Side-chain changes in an antibody Fv modelled against a LysM domain-containing protein

The target is a LysM domain-containing protein from Oscillospiraceae, possibly a single domain of it: MSPVKVSDLAFVNAKPAETYRVHTVVHGDTLWNIAVKYLGKGNRYTEIVKLNGLKSNVIYSGMKLKIPN

The starting antibody Fv, numbered sequentially along each of its heavy and light chains, is: VH: QVQLLESGGKLVKPGGSLRLSCAASGFTFSDHAMIWIRQAPGKGLEWISYINGNGGSIIYADSLMGRFTISRDNAKNSLYLQMNSLRTEDTAVYYCAREVELTNAGGLAGDVIGHWGQGTLVTVSS VL: DIVMTQSPLSLPVTPGEPASISCRSSQSLLILDGGSFLEWYLQKPGQSPQLLIYLASNRFSGVPDRFSGSGSGTDFTLKISRVEAEDAGVYYCMQNLGSTYTFGGGTKVEIK

In silico complex, binder last:
């Protein structure tokens, strides 16, 4: 059994070996416009989906999203 | 009418440096991400670099990281590519391109390369 | 990195006949709402590339409806139902999933 790596522990709220910030969803947010705001490119919303393990594009006010740096 | 006009391509020796410029007109330059793409003679298209509208997000192709620097001056409607430590493999036509967001009838959005300049030729040779 | 593979490399076509170009991605380009971040570009002789198809199957403004894109995930096809002389050039697929851009190697369509 392999020991728990530091990168594995860091993934409790984010991907291992990756930094992130947290965005709290507000009215009018979409994954697309959040990606434009933080990542500069709408297509990068797919990185937000992956980092948060999202199963759909539906988000709601108050939801906390990890945004990759 | 959207226009993108590259300039600065010329003959340079290996190890040299060169700055390319792209003059943009016909749109609000700061609203759009900009892209450099190159094409070696007789070869396919290769993406080089991306910069978003305000310059806050920059991405390079992995193979070119460290030698090339993309920048923009939104007051001058200009995009730049600073190329250092040039190699013969960097010989290509360099295209300036504008990214746009399109939305299909089903409401899906995607970023595309909507407009391309005519290109400027960089030749790296002894 | 995502590798994009096109076939064939060269496609001679008789005017009025159909043409079909294949593009394969080493990773899925599928997005949650069922689209794929796959585009098709045409570079006519002596010209800059131009967008034909986005989101795998949507024609860009002004593109004739003889051009159609299909496929999802990893396998994509561009079809020209009735090739015209002006369709000659090199066709490139491109992935734009996330932060990177990768072009296929190109398919040269030649009119006989």
């Amino acid at each position: 059994m392999s020991p728990v790596k530091v990168s594995d522990l860091a993934f409790v709220n984010a991907k291992p070996a990756e930094t992130y910030r947290v965005h709290t969803v507000v009215h009018g947010d979409t994954l697309w416009n959040i990606a434009v705001k933080y990542l500069g490119k709408g297509n990068r919303y797919t990185e937000i989906v992956k980092l948060n393990g999202l199963k759909s594009n539906v988000i709601y006010s108050g939801m906390k999203l990890k945004i990759p740096n | 009418q959207v226009q993108l006009l590259e300039s600065g391509g010329k003959l340079v020796k290996p190890g040299g440096s060169l700055r390319l410029s792209c003059a943009a007109s016909g749109f609000t330059f700061s609203d759009h991400a900009m892209i450099w793409i190159r094409q070696a003679p007789g070869k396919g298209l290769e993406w080089i670099s991306y910069i978003n509208g305000n310059g806050g997000s920059i991405i390079y192709a992995d193979s070119l990281m460290g030698r090339f620097t993309i920048s923009r001056d939104n007051a001058k409607n200009s995009l730049y590519l600073q190329m250092n430590s040039l190699r013969t493999e960097d010989t290509a036509v360099y295209y300036c391109a504008r990214e746009v967001e399109l939305t299909n009838a089903g409401g899906l959005a995607g970023d595309v390369i909507g407009h391309w300049g005519q290109g400027t030729l960089v030749t790296v040779s002894s | 990195d995502i590798v994009m593979t096109q076939s064939p490399l060269s496609l001679p076509v008789t005017p009025g006949e159909p043409a079909s170009i294949s593009c394969r991605s080493s990773q899925s380009l599928l997005i949650l709402d069922g689209g794929s971040f796959l585009e098709w570009y045409l570079q006519k002789p002596g010209q800059s590339p131009q967008l034909l198809i986005y989101l795998a199957s949507n024609r860009f403004s002004g593109v004739p409806d003889r051009f159609s894109g299909s496929g999802s995930g990893t396998d994509f096809t561009l079809k020209i139902s009735r090739v015209e002389a002006e369709d000659a050039g090199v066709y490139y697929c491109m992935q734009n999933l996330g932060s990177t851009y990768t072009f296929g190697g190109g398919t040269k369509v030649e009119i006989k």

Every structure and outcome here comes from a computational prediction of the interface, and none has been confirmed by experiment.

With heavy D111S, in CDR-H3, the modelled interaction gets weaker. The aspartate lies against target W32 and N43, forms a salt bridge with target K41 and hydrogen bonds to the backbone of target G42 and N43. Serine still touches W32 and bonds to N43, but loses the links to K41 and G42, and heavy E99 also loses its salt bridge to K41. New contacts from heavy S57 and light G98 apparently cannot replace this charge pairing. The starting Fv remains the working design.

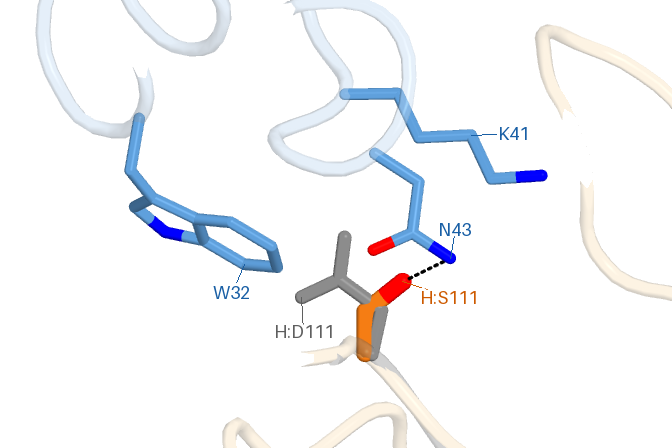
Heavy D111S near target W32, K41 and N43, with the old binder laid onto the new pose, the old side chain in gray, the new one in orange and target residues in blue. In every panel, a dashed line is a polar contact in that particular model; the text counts only contacts that most of the models share.

Light F37W + light N96T is predicted to be severely damaging. In the working design, light F37 rests on target N43, Y45 and T46, while light N96 hydrogen bonds to target K41 and, through its backbone, to N43. The variant has no reliable pose. Tryptophan may be too large, or branched threonine unable to replace the amide, but the two effects cannot be separated.

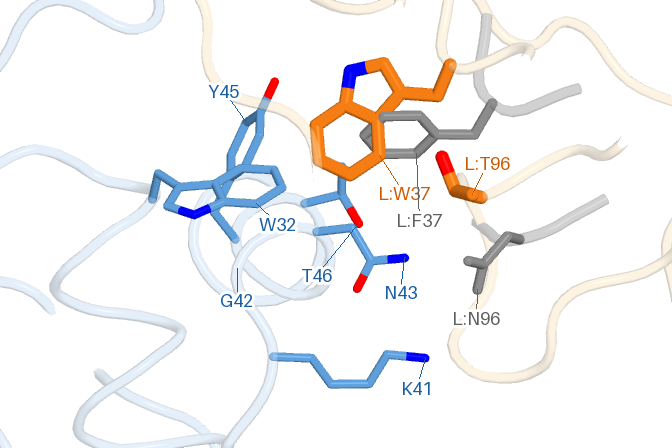
Light F37W + light N96T with target W32, K41, G42, N43, Y45 and T46.

Heavy D111Y makes the modelled interaction much weaker, and the Fv can no longer be placed with confidence. Tyrosine removes the charge facing target K41 and puts a large ring where a short carboxylate meets the target backbone. Crowding probably adds to the loss of charge, since the small serine costs less.

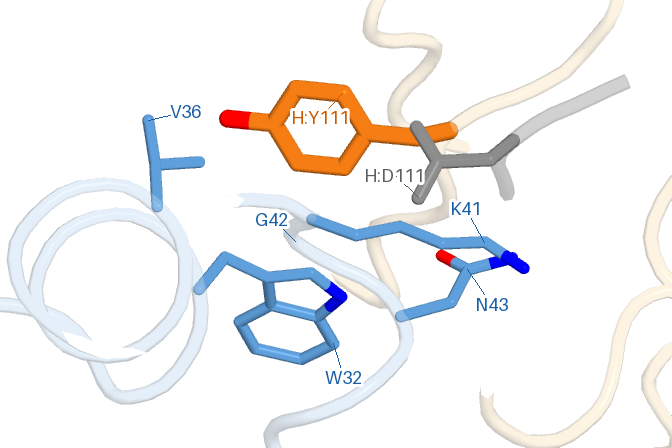
Heavy D111Y with target W32, V36, K41, G42 and N43.

Light D33L, in CDR-L1, is predicted to be harmful. The aspartate hydrogen bonds to target N57, in a loop, and leucine has a similar shape but no polar atoms in its side chain. The new pose is uncertain, so the loss of that bond is only a likely explanation.

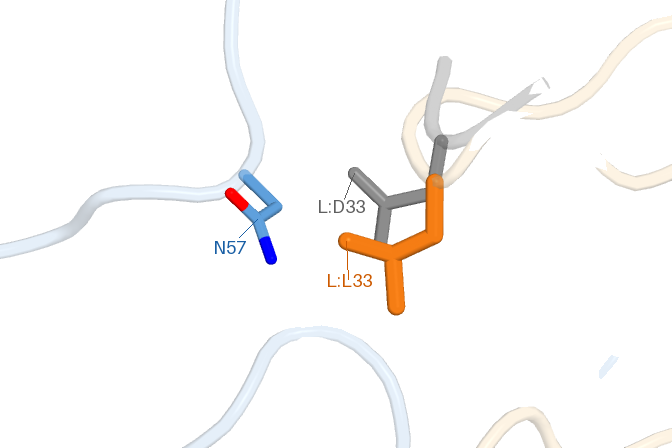
Light D33L beside target N57.

Light L97H, in CDR-L3, is predicted to be harmless, with no real gain. Leucine and histidine both lie against target T46, which suggests that this contact can be made by either an aliphatic side chain or a polar ring. The working design keeps leucine.

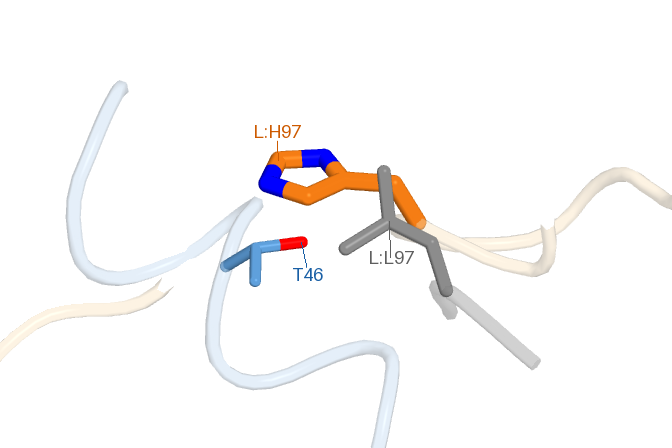
Light L97H beside target T46.

For heavy A109G, the modelled interaction gets far weaker. The alanine methyl group sits against the ring of target W32, and without it no dependable pose emerges. Glycine both removes a nonpolar contact and frees the backbone of CDR-H3, and either could account for so large an effect.

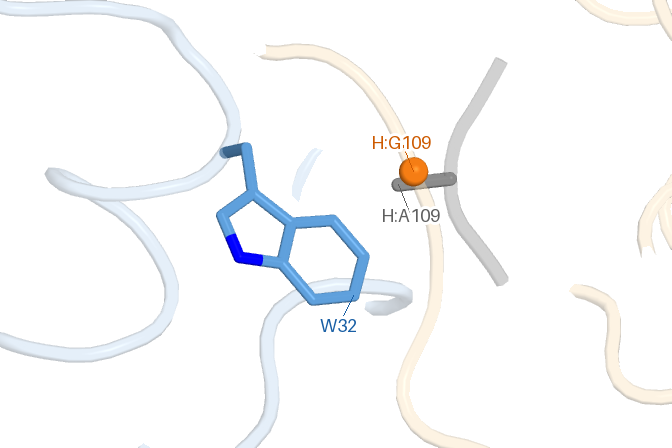
Heavy A109G beside target W32.

Heavy N52E + light N96D is predicted to be very harmful. Heavy N52 lies against target G40, and light N96 bonds to target K41 and N43; the variant yields no trustworthy contacts to compare. Extra acids might seem to suit a lysine, but K41 already pairs with heavy E99 and D111, so more negative charge may be repelled or poorly solvated. Neither change is tested alone.

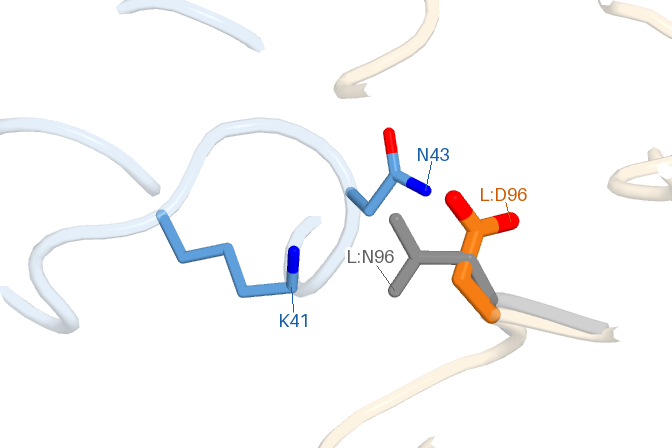
Light N96D near target K41 and N43, with the variant laid onto the earlier design's pose.

With heavy A109P + light L32I, the modelled interaction gets stronger. Proline keeps the contact with target W32 and may stiffen CDR-H3. Isoleucine keeps the leucine's contacts with target V49, K55, S56 and N57 and also reaches target L54, while light N96 gains a further hydrogen bond to target N43. Either change could be responsible, and both pass into the working design.

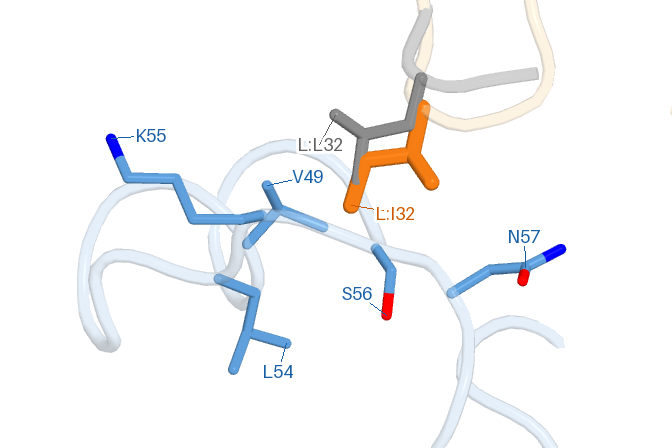
Light L32I with target V49, L54, K55, S56 and N57.

Heavy D111P + light Y101N is predicted to be highly damaging, leaving no credible pose. Proline has neither the carboxylate that pairs with target K41 nor a backbone NH to donate a hydrogen bond. Light Y101 lies along the same lysine and bonds to it, and asparagine is probably too short to do so. Both changes threaten the hold on K41, though their shares are unknown.

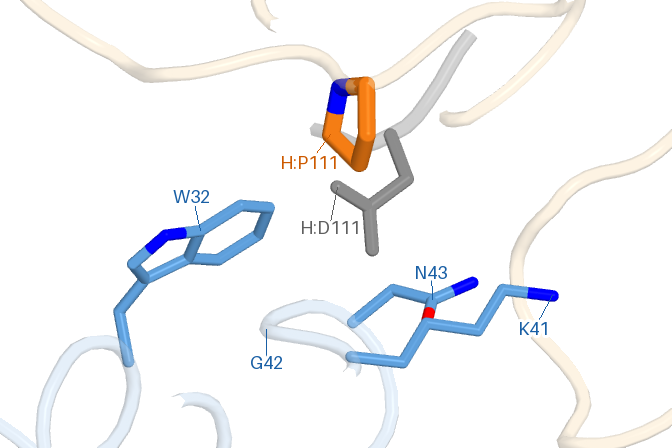
Heavy D111P with target W32, K41, G42 and N43.

Heavy D111H also leaves the modelled interaction far weaker and the pose unresolved. Histidine can form hydrogen bonds, but it is bulkier than aspartate and offers target K41 no negative charge. Together with serine and tyrosine, it suggests that this position needs small size and acidity as well as polarity.

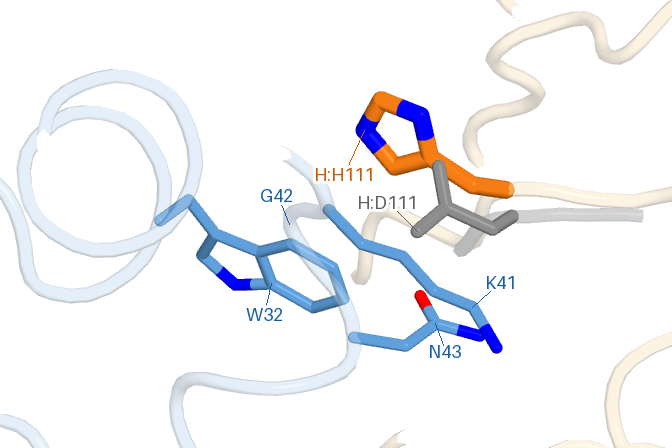
Heavy D111H with target W32, K41, G42 and N43.

Light S99N, in CDR-L3, is predicted to be strongly harmful. Serine sits against target R44, in a helix, and the asparagine variant cannot be positioned reliably. There may be little room here or the loop may change shape, but the original contact alone does not explain the size of the loss.

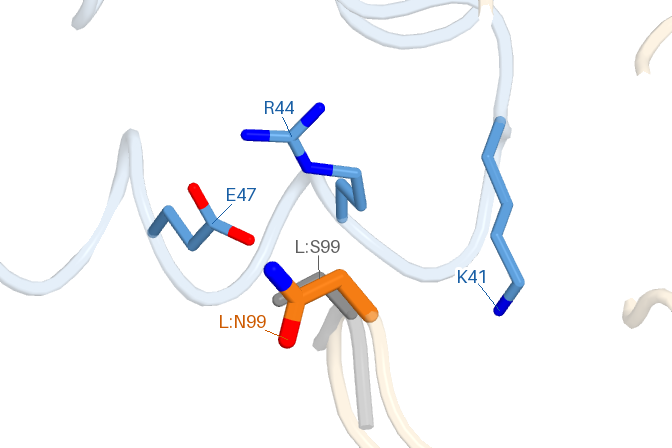
Light S99N with target K41, R44 and E47.

Heavy S57Q, in CDR-H2, is predicted to be tolerated, leaving the interaction about the same. Serine hydrogen bonds to the backbone of target L39 and touches target G40, whereas glutamine rests on both without the bond. Light I32 and D33 gain contacts with target Y45, and light Y101 loses its packing against target K41. These shifts seem to cancel, and serine is retained.

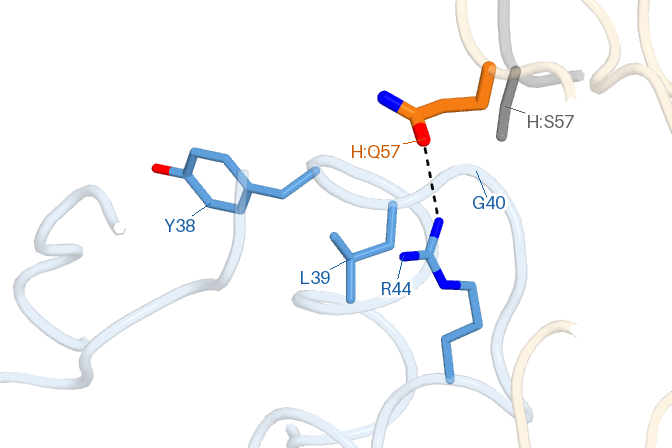
Heavy S57Q with target Y38, L39, G40 and R44.

Under heavy P109Y + light I32F, the modelled interaction gets much weaker. Tyrosine only grazes target W32, where proline sits firmly. Phenylalanine keeps most of the isoleucine's partners, but gives up target L54 and reaches target L9 and F11. Larger rings seem to fit these surfaces less well despite the new contacts, although the loss cannot be assigned to either one.

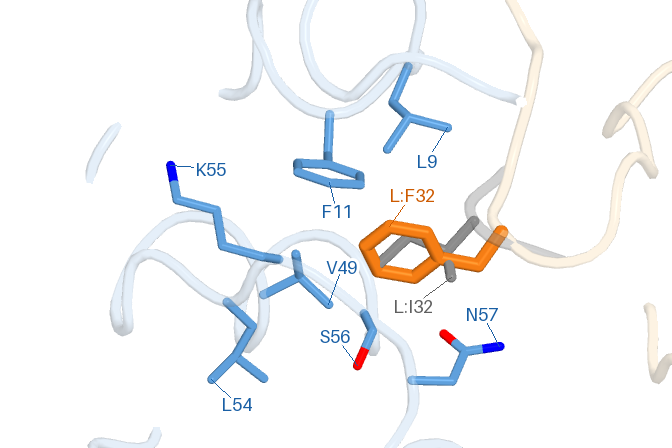
Light I32F with target L9, F11, V49, L54, K55, S56 and N57, with the old binder laid onto the new pose.

Light F37A + light G98R is predicted to be very damaging, and no convincing pose remains. Alanine strips away the ring that covers target N43, Y45 and T46. Light G98 approaches closely enough to bond to T46 through its backbone, and arginine would add bulk and positive charge there, near target R44. Either change might be enough.

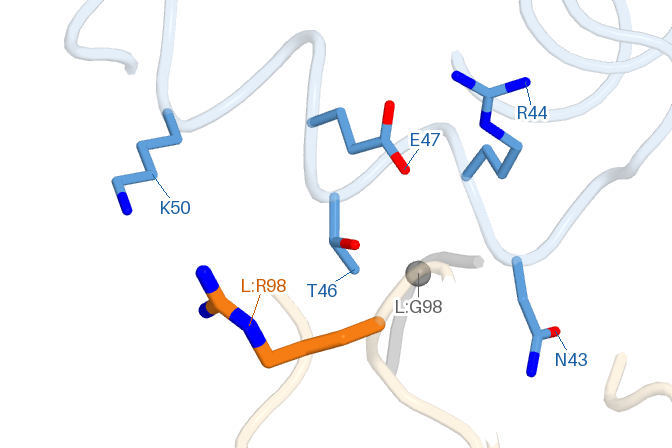
Light G98R near target N43, R44, T46, E47 and K50, with the variant laid onto the earlier design's pose.

Light S99D weakens the modelled interaction sharply. Aspartate still lies against target R44, but its charge comes close to target E47, and light N96 loses a hydrogen bond to target N43. Repulsion probably contributes. Because neutral asparagine also fares badly, however, the shared problem may be a side chain larger than serine.

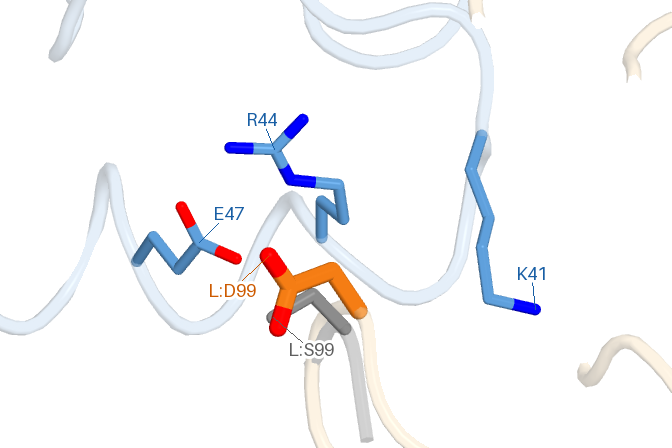
Light S99D with target K41, R44 and E47.

Heavy G110K is predicted to be harmful. Like glycine, the lysine hardly meets target W32 and N43, and the differences appear around it. Heavy E99 and D111 lose their salt bridges to target K41, and heavy E101 loses its hydrogen bond to W32. New contacts from heavy N52 and L108 do not compensate. A long, positive side chain may distort CDR-H3 or compete for its acids.

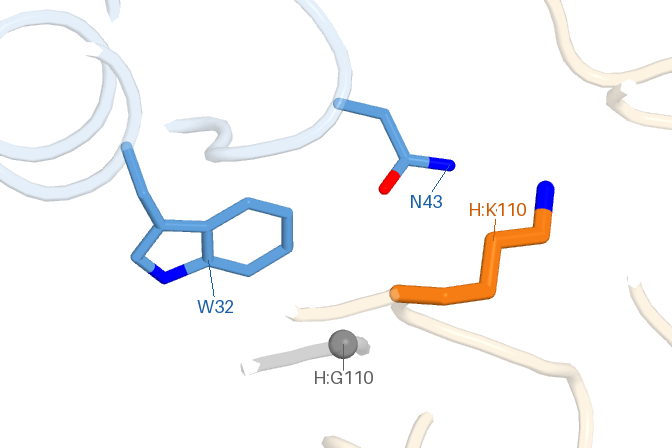
Heavy G110K near target W32 and N43.

Heavy G110A is predicted to be advantageous. Alanine also makes only glancing contact with target W32 and N43, and light Y101 loses its packing against target K41, so the contacts do not explain the gain. A methyl group may steady the loop next to heavy D111 without the length or charge of lysine. The change joins the working design.

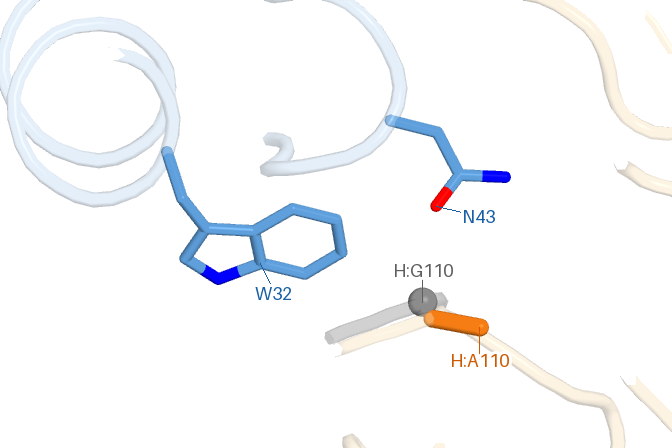
Heavy G110A near target W32 and N43, with the old binder laid onto the new pose.

Heavy E101V, in CDR-H3, is predicted to be helpful. Glutamate both lies against target W32 and hydrogen bonds to it, while valine keeps only the packing. A compact nonpolar side chain probably suits the indole ring better than a flexible, charged one that must shed water to approach it. This change is also carried forward.

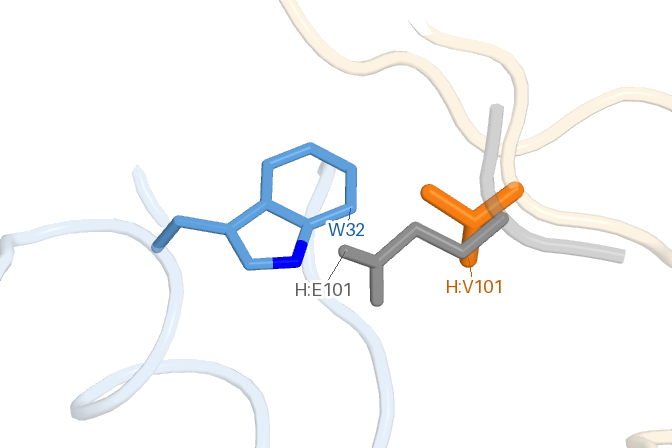
Heavy E101V beside target W32.

The best design overall carries heavy E101V + heavy A109P + heavy G110A + light L32I. Its modelled interaction is far stronger than that of the starting Fv, and its interface is predicted with confidence. Its sequence is: VH: QVQLLESGGKLVKPGGSLRLSCAASGFTFSDHAMIWIRQAPGKGLEWISYINGNGGSIIYADSLMGRFTISRDNAKNSLYLQMNSLRTEDTAVYYCAREVVLTNAGGLPADVIGHWGQGTLVTVSS VL: DIVMTQSPLSLPVTPGEPASISCRSSQSLLIIDGGSFLEWYLQKPGQSPQLLIYLASNRFSGVPDRFSGSGSGTDFTLKISRVEAEDAGVYYCMQNLGSTYTFGGGTKVEIK

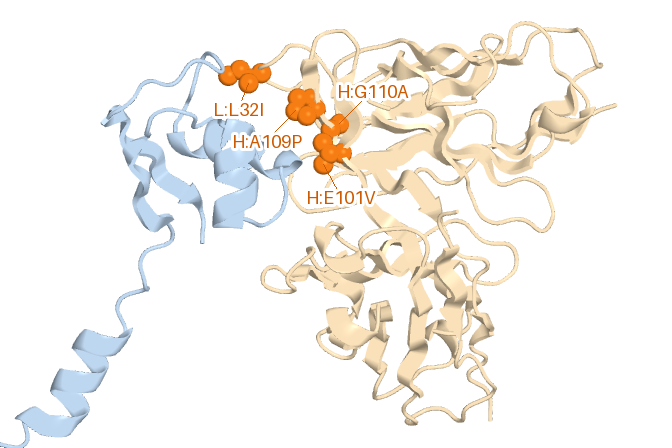
The whole final complex, with the target in pale blue, the binder in pale orange and the side chains that differ from the start as orange spheres.

Against this target, the predictions favor a polar network around target K41, G42 and N43. Heavy D111 is its best-supported member, a short acid for which serine, tyrosine and histidine are all poorer substitutes. Heavy E99 supplies further negative charge, while light N96, light Y101 and heavy Y50 meet K41 with neutral side chains. Beside this network, target W32 is best served by compact nonpolar residues such as heavy V101 and P109, with a small alanine at heavy 110.

On the light chain, the favored design has an aliphatic residue at 32 against target V49 and the L54 to N57 loop, a hydrogen-bonding aspartate at 33 for target N57, and a small serine at 99 beside target R44 and E47. It also retains light F37 over target N43, Y45 and T46, and light G98 against T46, though these are only tested in paired changes. Light 97 and heavy 57 each tolerate the one alternative tried.

The predictions argue against rings at heavy 111, glycine at heavy 109, lysine at heavy 110, leucine at light 33, and asparagine or aspartate at light 99. Less certainly, they disfavor large aromatics at heavy 109 and light 32, and further acids around target K41. They favor small refinements of shape that leave the charge pairing with that lysine intact.